The target is an archaeal Roadblock/LAMTOR2 domain-containing protein.

Target sequence: MELKPSLRALRQSCGAIASAVVSRDGLVIAADLPDGVSMETFGIMCATLLGAASTAHSELRVGTPQRVIVESEDTKMVLIGAGRKALIVAVISRRGDVSQAIKKLDEMAEMIKLI

Starting minibinder sequence: SSILDELPPGEGELREAVREFMDESKEFRQNAEEFYDEGLEDDEELRQELIREGERLIDIVDDLIREASGSVKVVIVLKALRFLILQQIKRLKQ

The predicted pose of the binder on its target:
């Protein structure tokens, strides 16, 4: 599994401005982040976002969320689970291809699951 | 760009305490993941040691959240870490 190249492909092919593979405990496994971004803080907050979404679903006794999407004026942040131990996140610019990014994230998540 | 830079100037003791907590929290999360990754789940003594460490960190972070109350971003990160530590403690107790 070549995580760094896959993250760079998100930037180059899908218009991602940030991406990472993060443990569900917030430990960063791999990242492609802009200068000035705290990798540690970004990982902690991404894991918390997915964990909180999962907790909210558990309170309703519904299934695990497939994706968390956070939309802002200039970006869409997409988080997905990658097996029981990890998640993948990408922040896609307004000009980027969110649908292509989601397909790429799904592929990466399947690869991470098999390890 | 460290979250520590969000604390006011002149809060050196608080900044150091938050820095130490961030380091210890990271070590705890790594140790808990290693506990499962290395198949140590049958080691009850280690399990209890990890639970005690997590609970100690919860006590510390509660104090730090109170002390850092004027720094919104620091409080948010501390609360996020508190949540992650609690989730790991819960898993360890199962």
């Amino acid at each position: 599994m070549e995580l760094k190249p896959s993250l760079r492909a998100l930037r180059q092919s899908c218009g991602a401005i940030a991406s990472a593979v993060v443990s569900r405990d917030g430990l960063v496994i791999a990242a492609d982040l802009p200068d000035g971004v705290s990798m540690e803080t970004f990982g902690i907050m991404c894991a918390t976002l997915l964990g909180a979404a999962s907790t909210a679903h558990s309170e309703l006794r519904v299934g695990t969320p497939q994706r968390v999407i956070v939309e802002s004026e200039d970006t869409k942040m997409v988080l997905i689970g990658a097996g029981r131990k990890a998640l993948i996140v990408a922040v896609i610019s307004r000009r980027g291809d969110v649908s292509q990014a989601i397909k790429k994230l799904d592929e990466m998540a399947e690869m991470i699951k098999l390890i | 760009s460290s979250i520590l830079d969000e604390l006011p100037p002149g809060e050196g003791e608080l900044r150091e305490a938050v820095r130490e907590f961030m380091d210890e929290s990271k070590e705890f999360r790594q140790n808990a993941e290693e506990f499962y990754d290395e198949g140590l789940e049958d080691d009850e003594e280690l399990r209890q040691e990890l639970i005690r460490e997590g609970e100690r960190l919860i006590d510390i972070v509660d104090d730090l959240i109170r002390e850092a109350s004027g720094s919104v971003k620091v409080v948010i990160v501390l609360k996020a870490l508190r949540f992650l530590i609690l989730q790991q403690i819960k898993r360890l107790k199962q």

Every structure here, and every gain or loss in binding, is a computational estimate rather than a measurement.

## Mutant 1: Leu84Glu

Introduce Leu84Glu into the starting binder, our first template, and what you get is a large decline in predicted binding. Leu84, on the binder's fourth helix, rests against the target's Ala47. With glutamate there, the binder has no reliable placement on the target. The likely problem is that burying a carboxylate strips away its water, and an alanine methyl group offers nothing in return. The template keeps its leucine.

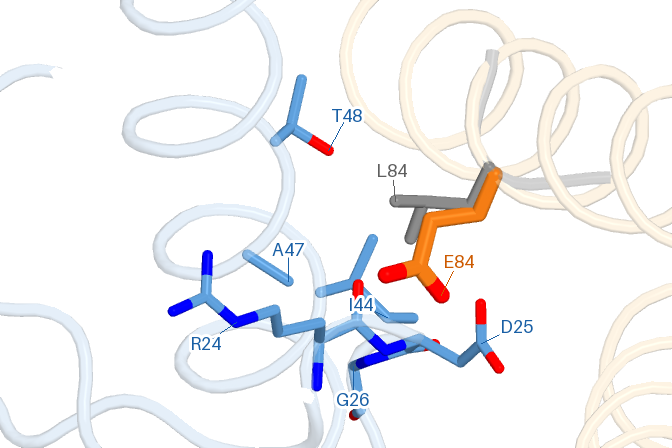
Leu84Glu laid onto the template's pose, with the old side chain in gray, the new one in orange, and target residues including Ile44, Ala47 and Thr48 in blue. Dashes in these pictures mark polar contacts in a single prediction; the text counts only contacts that most of the models share.

## Mutant 2: Ser1Gln, Asp37Gly, Leu84Pro

The mutant combining Ser1Gln, Asp37Gly and Leu84Pro is predicted to bind far worse. In the template, Ser1 hydrogen-bonds to the backbone of target Gly36, Asp37 on helix 2 forms a salt bridge with target Lys85, and Leu84 meets target Ala47. The mutant yields no convincing complex and is dropped. Proline is a natural suspect because it disrupts helices, but glycine also removes the charge at position 37, so the blame can't be assigned.

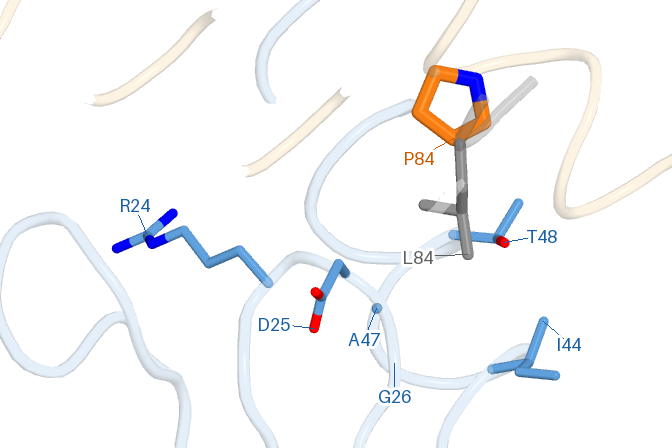
Leu84Pro, with target residues Arg24 to Gly26, Ile44, Ala47 and Thr48.

## Mutant 3: Asp37Ile, Ala80Val, Leu81Tyr

Relative to the template, Asp37Ile, Ala80Val and Leu81Tyr make the design a far poorer predicted binder. On helix 4, Ala80 lies against the target's Met45 and Thr48, and Leu81 against its Ile44. Both positions grow bulkier, while isoleucine at 37 cannot pair with target Lys85. Crowding and a lost salt bridge are both plausible causes, though the new complex is too uncertain to inspect. None of these swaps is kept.

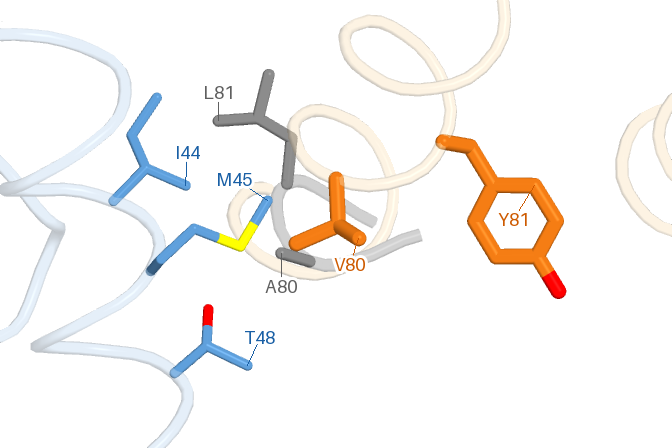
Ala80Val and Leu81Tyr beside the target's Ile44, Met45 and Thr48.

## Mutant 4: Ala80Tyr

Introduce Ala80Tyr alone and predicted binding falls steeply. Where alanine sets a single methyl group against target Met45 and Thr48, tyrosine needs room for a whole aromatic ring, and no clear docking arrangement emerges. Helix 4 probably runs too close to the target here to accommodate it. The template is unchanged.

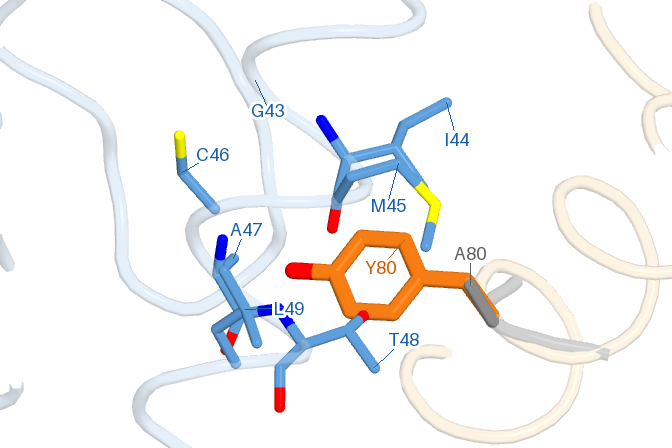
Ala80Tyr laid onto the template's pose, with target residues Gly43 through Leu49.

## Mutant 5: Ser1Asn, Ile3Leu, Lys26Ile

For the mutant with Ser1Asn, Ile3Leu and Lys26Ile, modelled binding is far worse, so the template stays. Apart from Ser1's hydrogen bond to target Gly36, the original contacts are faint: Ile3 on helix 1 grazes target Thr41, and Lys26 on helix 2 grazes target Leu27. Yet the mutant can't be placed with any certainty. These modest contacts don't readily explain so large a loss.

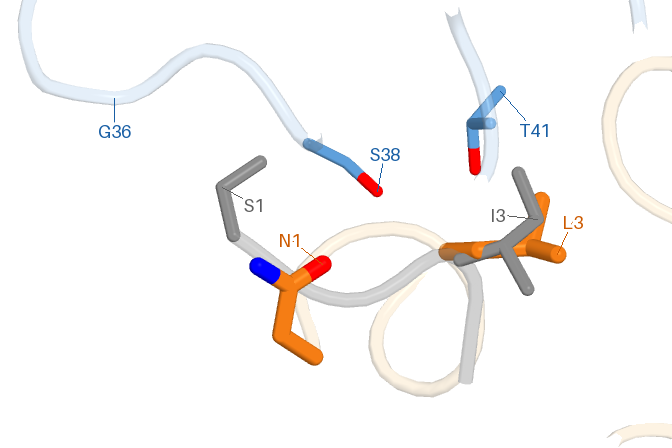
Ser1Asn and Ile3Leu laid onto the template's pose, near target Gly36, Ser38 and Thr41.

## Mutant 6: Arg91Glu

Compared with the template, Arg91Glu gives a better predicted binder. Neither arginine nor glutamate at this helix 4 position holds a lasting contact with the target, so direct contacts don't account for the gain. Reversing a charge could alter longer-range electrostatics or interactions within the binder, but that is conjecture. Glu91 joins the template.

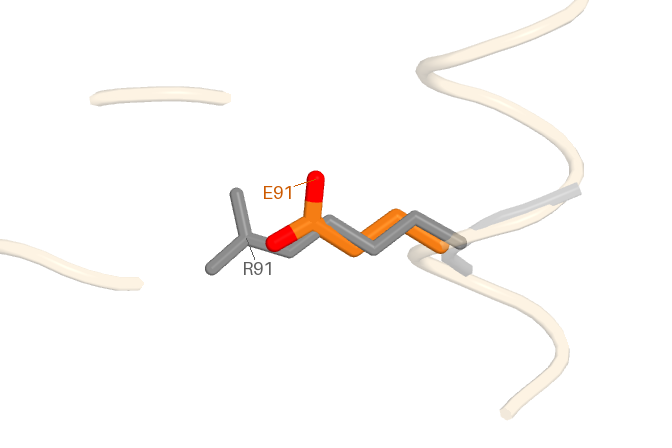
Arg91Glu, with no target residue close enough to be drawn.

## Mutant 7: Gly12Pro, Tyr36Phe, Ile76Thr

Introduce Gly12Pro, Tyr36Phe and Ile76Thr together and you get an improvement in predicted binding. Position 12 doesn't engage the target before or after. Tyr36, on helix 2, brushes target Lys85, a touch that fades once phenylalanine removes the hydroxyl. On helix 4, Thr76 leans on target Met45 as isoleucine did, so a smaller, more polar side chain seems acceptable there.

Elsewhere, binder Glu33 now presses against target Asp25. No single swap can take the credit, and all three carry forward.

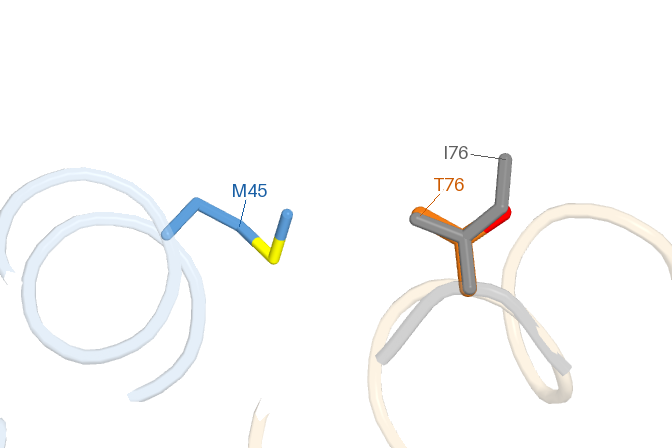
Ile76Thr next to the target's Met45.

## Mutant 8: Glu33Arg, Val77Tyr, Lys93Glu

The mutant carrying Glu33Arg, Val77Tyr and Lys93Glu is expected to bind worse. Glu33, on helix 2, hydrogen-bonds to target Ser23 and lies against target Leu27 and Asp25, despite sharing the aspartate's negative charge. Arg33 trades this arrangement for a salt bridge to Asp25 and a hydrogen bond to the backbone of target Lys85. On helix 4, Tyr77 settles against target Thr41 and Ile44, which valine only skims, while position 93 makes no stable contact either way.

The new contacts look attractive, but an added salt bridge doesn't guarantee a better design. Losing the Ser23 bond or fitting in the tyrosine may cost more than is gained. The swaps are discarded.

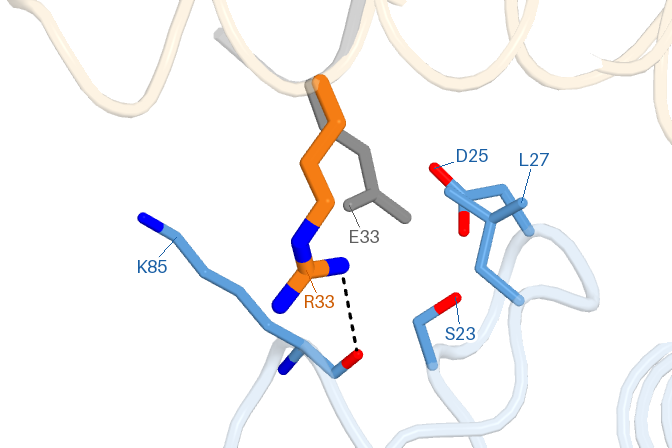
Glu33Arg among the target's Ser23, Asp25, Leu27 and Lys85.

## Mutant 9: Lys26Phe, Leu81Ala, Phe83Gln

Relative to the template, Lys26Phe, Leu81Ala and Phe83Gln make a much poorer predicted binder. Lys26 only just reaches target Leu27 and Glu40, but Leu81 sits against target Ile44, and Phe83 covers target Thr48 and Gly51. A glycine in a helix leaves a shallow space that suits a flat ring. Shortening one hydrophobic side chain and making the other polar probably weakens the grip of helix 4. No dependable complex results, and the template stands.

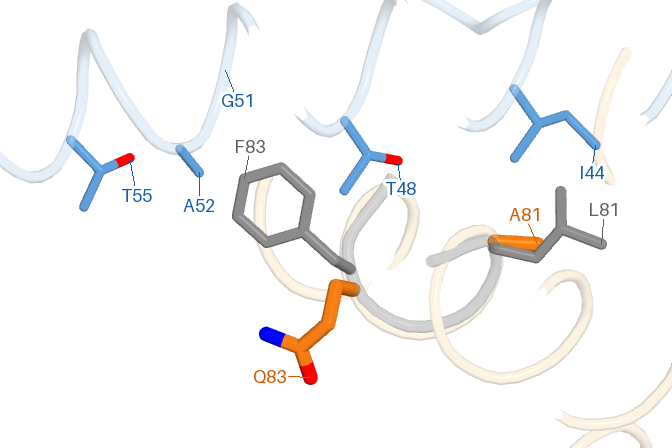
Phe83Gln and Leu81Ala, with target residues including Ile44, Thr48 and Gly51.

## Mutant 10: Ser1Tyr

Introduce Ser1Tyr and the result is a decline in computed binding. Serine, in the binder's N-terminal loop, hydrogen-bonds to the backbone of target Gly36. Tyrosine loses that bond and makes only glancing contact with target Glu40. It also has a hydroxyl, but its much longer side chain presumably doesn't suit the same geometry. Ser1 stays.

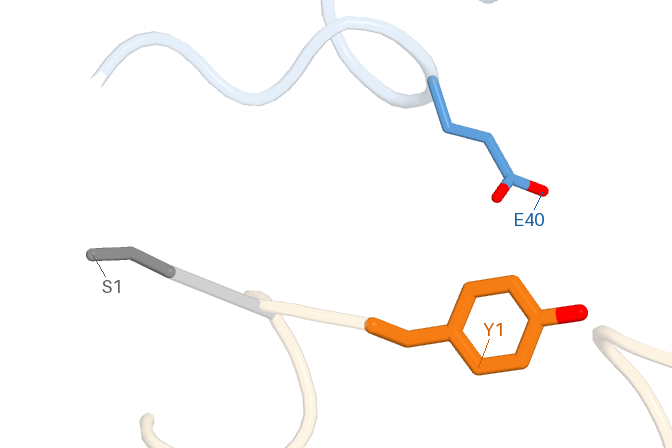
Ser1Tyr near target Glu40, with the old binder laid onto the new pose.

## Mutant 11: Arg29Ala, Phe83Asp, Gln88Asn

For the Arg29Ala, Phe83Asp and Gln88Asn mutant, predicted binding is far weaker. The template holds the target's Asp25 loop from two helices. Arg29 on helix 2 hydrogen-bonds to the Asp25 backbone and lies along Asp25 and Leu27, while Gln88 on helix 4 also touches Asp25 and hydrogen-bonds to it.

Alanine can't supply arginine's side-chain bond, asparagine may be too short, and aspartate puts a charge where a ring covered target Thr48 and Gly51. Any of these could explain why the mutant finds no definite position on the target. It is set aside.

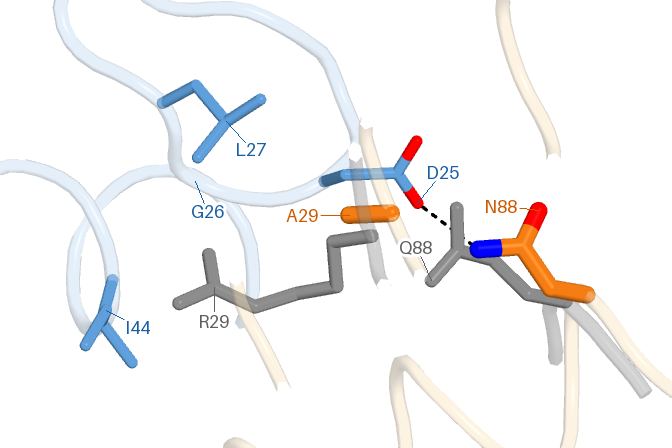
Arg29Ala and Gln88Asn, with the target's Asp25, Gly26, Leu27 and Ile44.

## Mutant 12: Pro8Gly, Ala32Val, Ala80Gly

Against the template, Pro8Gly, Ala32Val and Ala80Gly make the design a better predicted binder. Position 8, in a loop, and position 32, on helix 2, have no persistent target contact in either form. The visible change is at 80, where alanine's packing against target Met45 and Thr48 gives way to a hydrogen bond from the glycine backbone to Thr48.

Glycine usually costs a helix some stability, but it can let two helices approach closely. That reading fits the poor showing of the mutants with valine or tyrosine here, although Ala80Gly isn't tested alone. All three swaps enter the template.

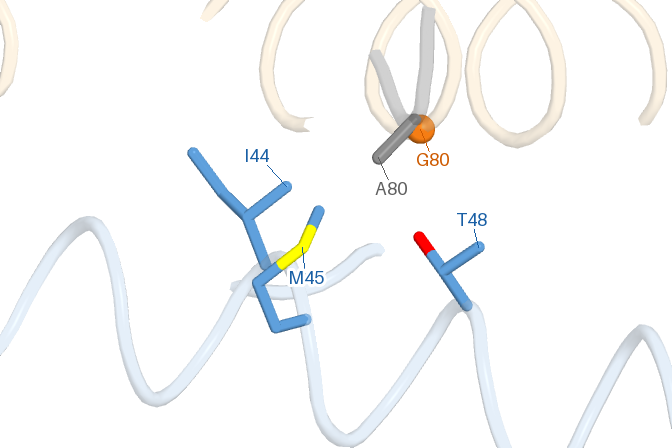
Ala80Gly beside the target's Ile44, Met45 and Thr48.

## Mutant 13: Gln87Asn

Introduce Gln87Asn and predicted binding improves. Gln87, on helix 4, lightly touches target Thr55, whereas asparagine, one methylene shorter, has no regular partner on the target. Farther along the helix, binder Val77 gains firm contact with target Ile44. Trimming the edge of the interface may let the helix seat itself a little differently. Asn87 is carried forward.

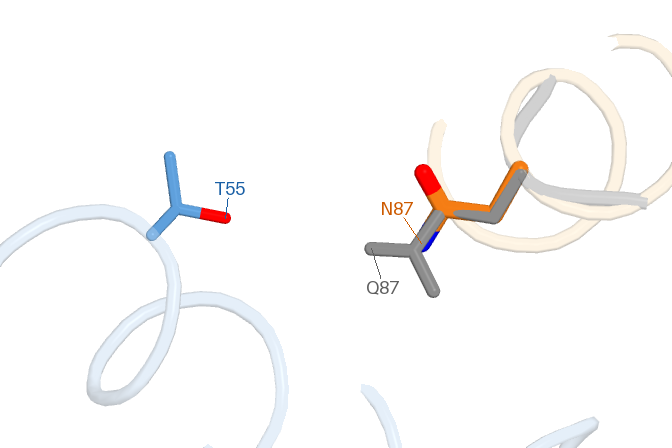
Gln87Asn near the target's Thr55.

## Mutant 14: Leu81Met

The Leu81Met mutant is predicted to bind far worse. Methionine still meets target Ile44, as leucine does, and binder Arg29 even gains packing against target Asp25. However, binder Val77 loses its hold on Ile44. Branched leucine may support a local fit that flexible, unbranched methionine can't reproduce, though these small shifts only partly explain such a large drop. The template retains Leu81.

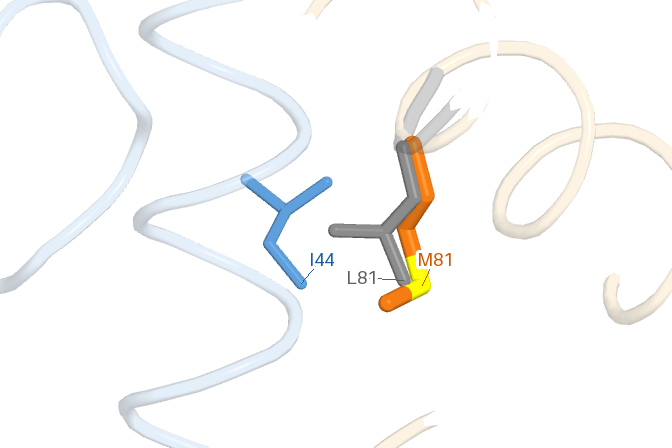
Leu81Met next to the target's Ile44.

## Mutant 15: Leu84Asn

Relative to the template, Leu84Asn makes a far poorer predicted binder. Leu84 by now nestles against both Ile44 and Ala47 of the target, and with asparagine there is no trustworthy bound structure. Asparagine is neutral and close to leucine in size, so the earlier trouble with glutamate probably goes beyond charge: this patch appears to need a nonpolar partner. Leucine remains.

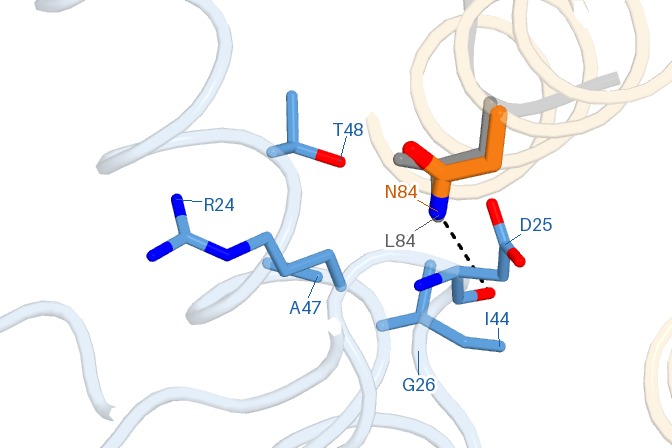
Leu84Asn, with target residues including Asp25, Ile44 and Ala47.

## Mutant 16: Arg29Lys, Phe83Leu, Gln88His

Introduce Arg29Lys, Phe83Leu and Gln88His and you get a sharp decline in expected binding. In the template, Arg29 and Gln88 hydrogen-bond to target Asp25, Arg29 also touches target Leu27, and Phe83 lies over target Thr48 and Gly51. The swaps preserve positive charge, hydrophobicity and hydrogen-bonding ability, yet leave the binder's placement unresolved. Exact reach and shape seem to matter at one or more of these positions. None of the swaps is adopted.

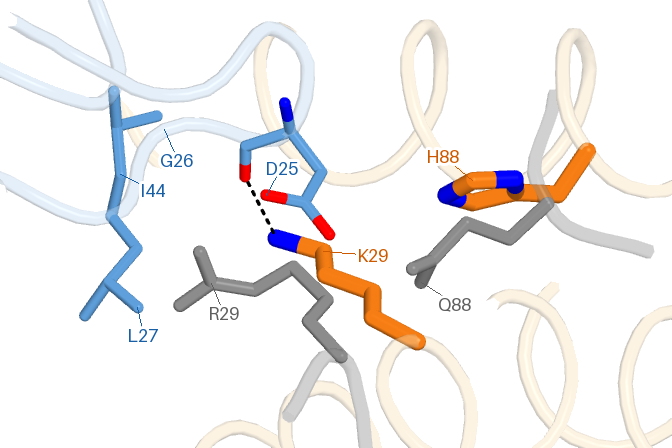
Arg29Lys and Gln88His, with the target's Asp25, Gly26, Leu27 and Ile44.

## What this target wants

The best design is mutant 13, which is predicted to bind far better than the start. It carries Pro8Gly, Gly12Pro, Ala32Val, Tyr36Phe, Ile76Thr, Ala80Gly, Gln87Asn and Arg91Glu.

Final sequence: SSILDELGPGEPELREAVREFMDESKEFRQNVEEFFDEGLEDDEELRQELIREGERLIDIVDDLIREASGSVKVVTVLKGLRFLILNQIKELKQ

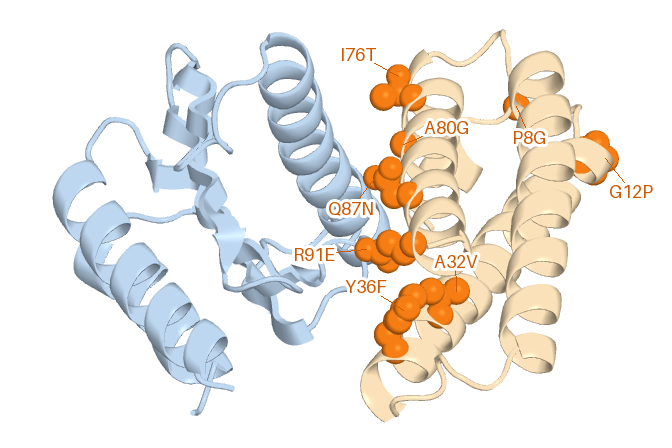
The whole final complex, with the target in pale blue, the binder in pale orange, and side chains that differ from the start as orange spheres.

The predictions favor a closely fitted hydrophobic face on binder helix 4. Val77 meets target Ile44 and Met45, Leu81 meets Ile44, Leu84 spans Ile44 and Ala47, and the ring of Phe83 covers Thr48 and Gly51. In their midst, binder position 80 does best when tiny, as glycine or alanine.

They also favor keeping the polar contacts beside that face. The binder's long Arg29 and Gln88 side chains hydrogen-bond to target Asp25, Glu33 bonds to target Ser23, and acidic Asp37 pairs with target Lys85. Binder Gln30 and Met22 add packing against target Leu27 and Glu40, respectively. At the rim, Asn87 and Glu91 each improve predicted binding for reasons that remain unclear, and Glu91 even ends up near the like charge of target Asp25.

The changes to avoid, by these predictions, are polar or charged residues at binder position 84, bulk at 80, methionine at 81 and tyrosine at 1. Even conservative swaps at 29, 83 and 88 fare badly when made together. The predicted gains all come from designs that leave the main contact residues intact and adjust the positions around them.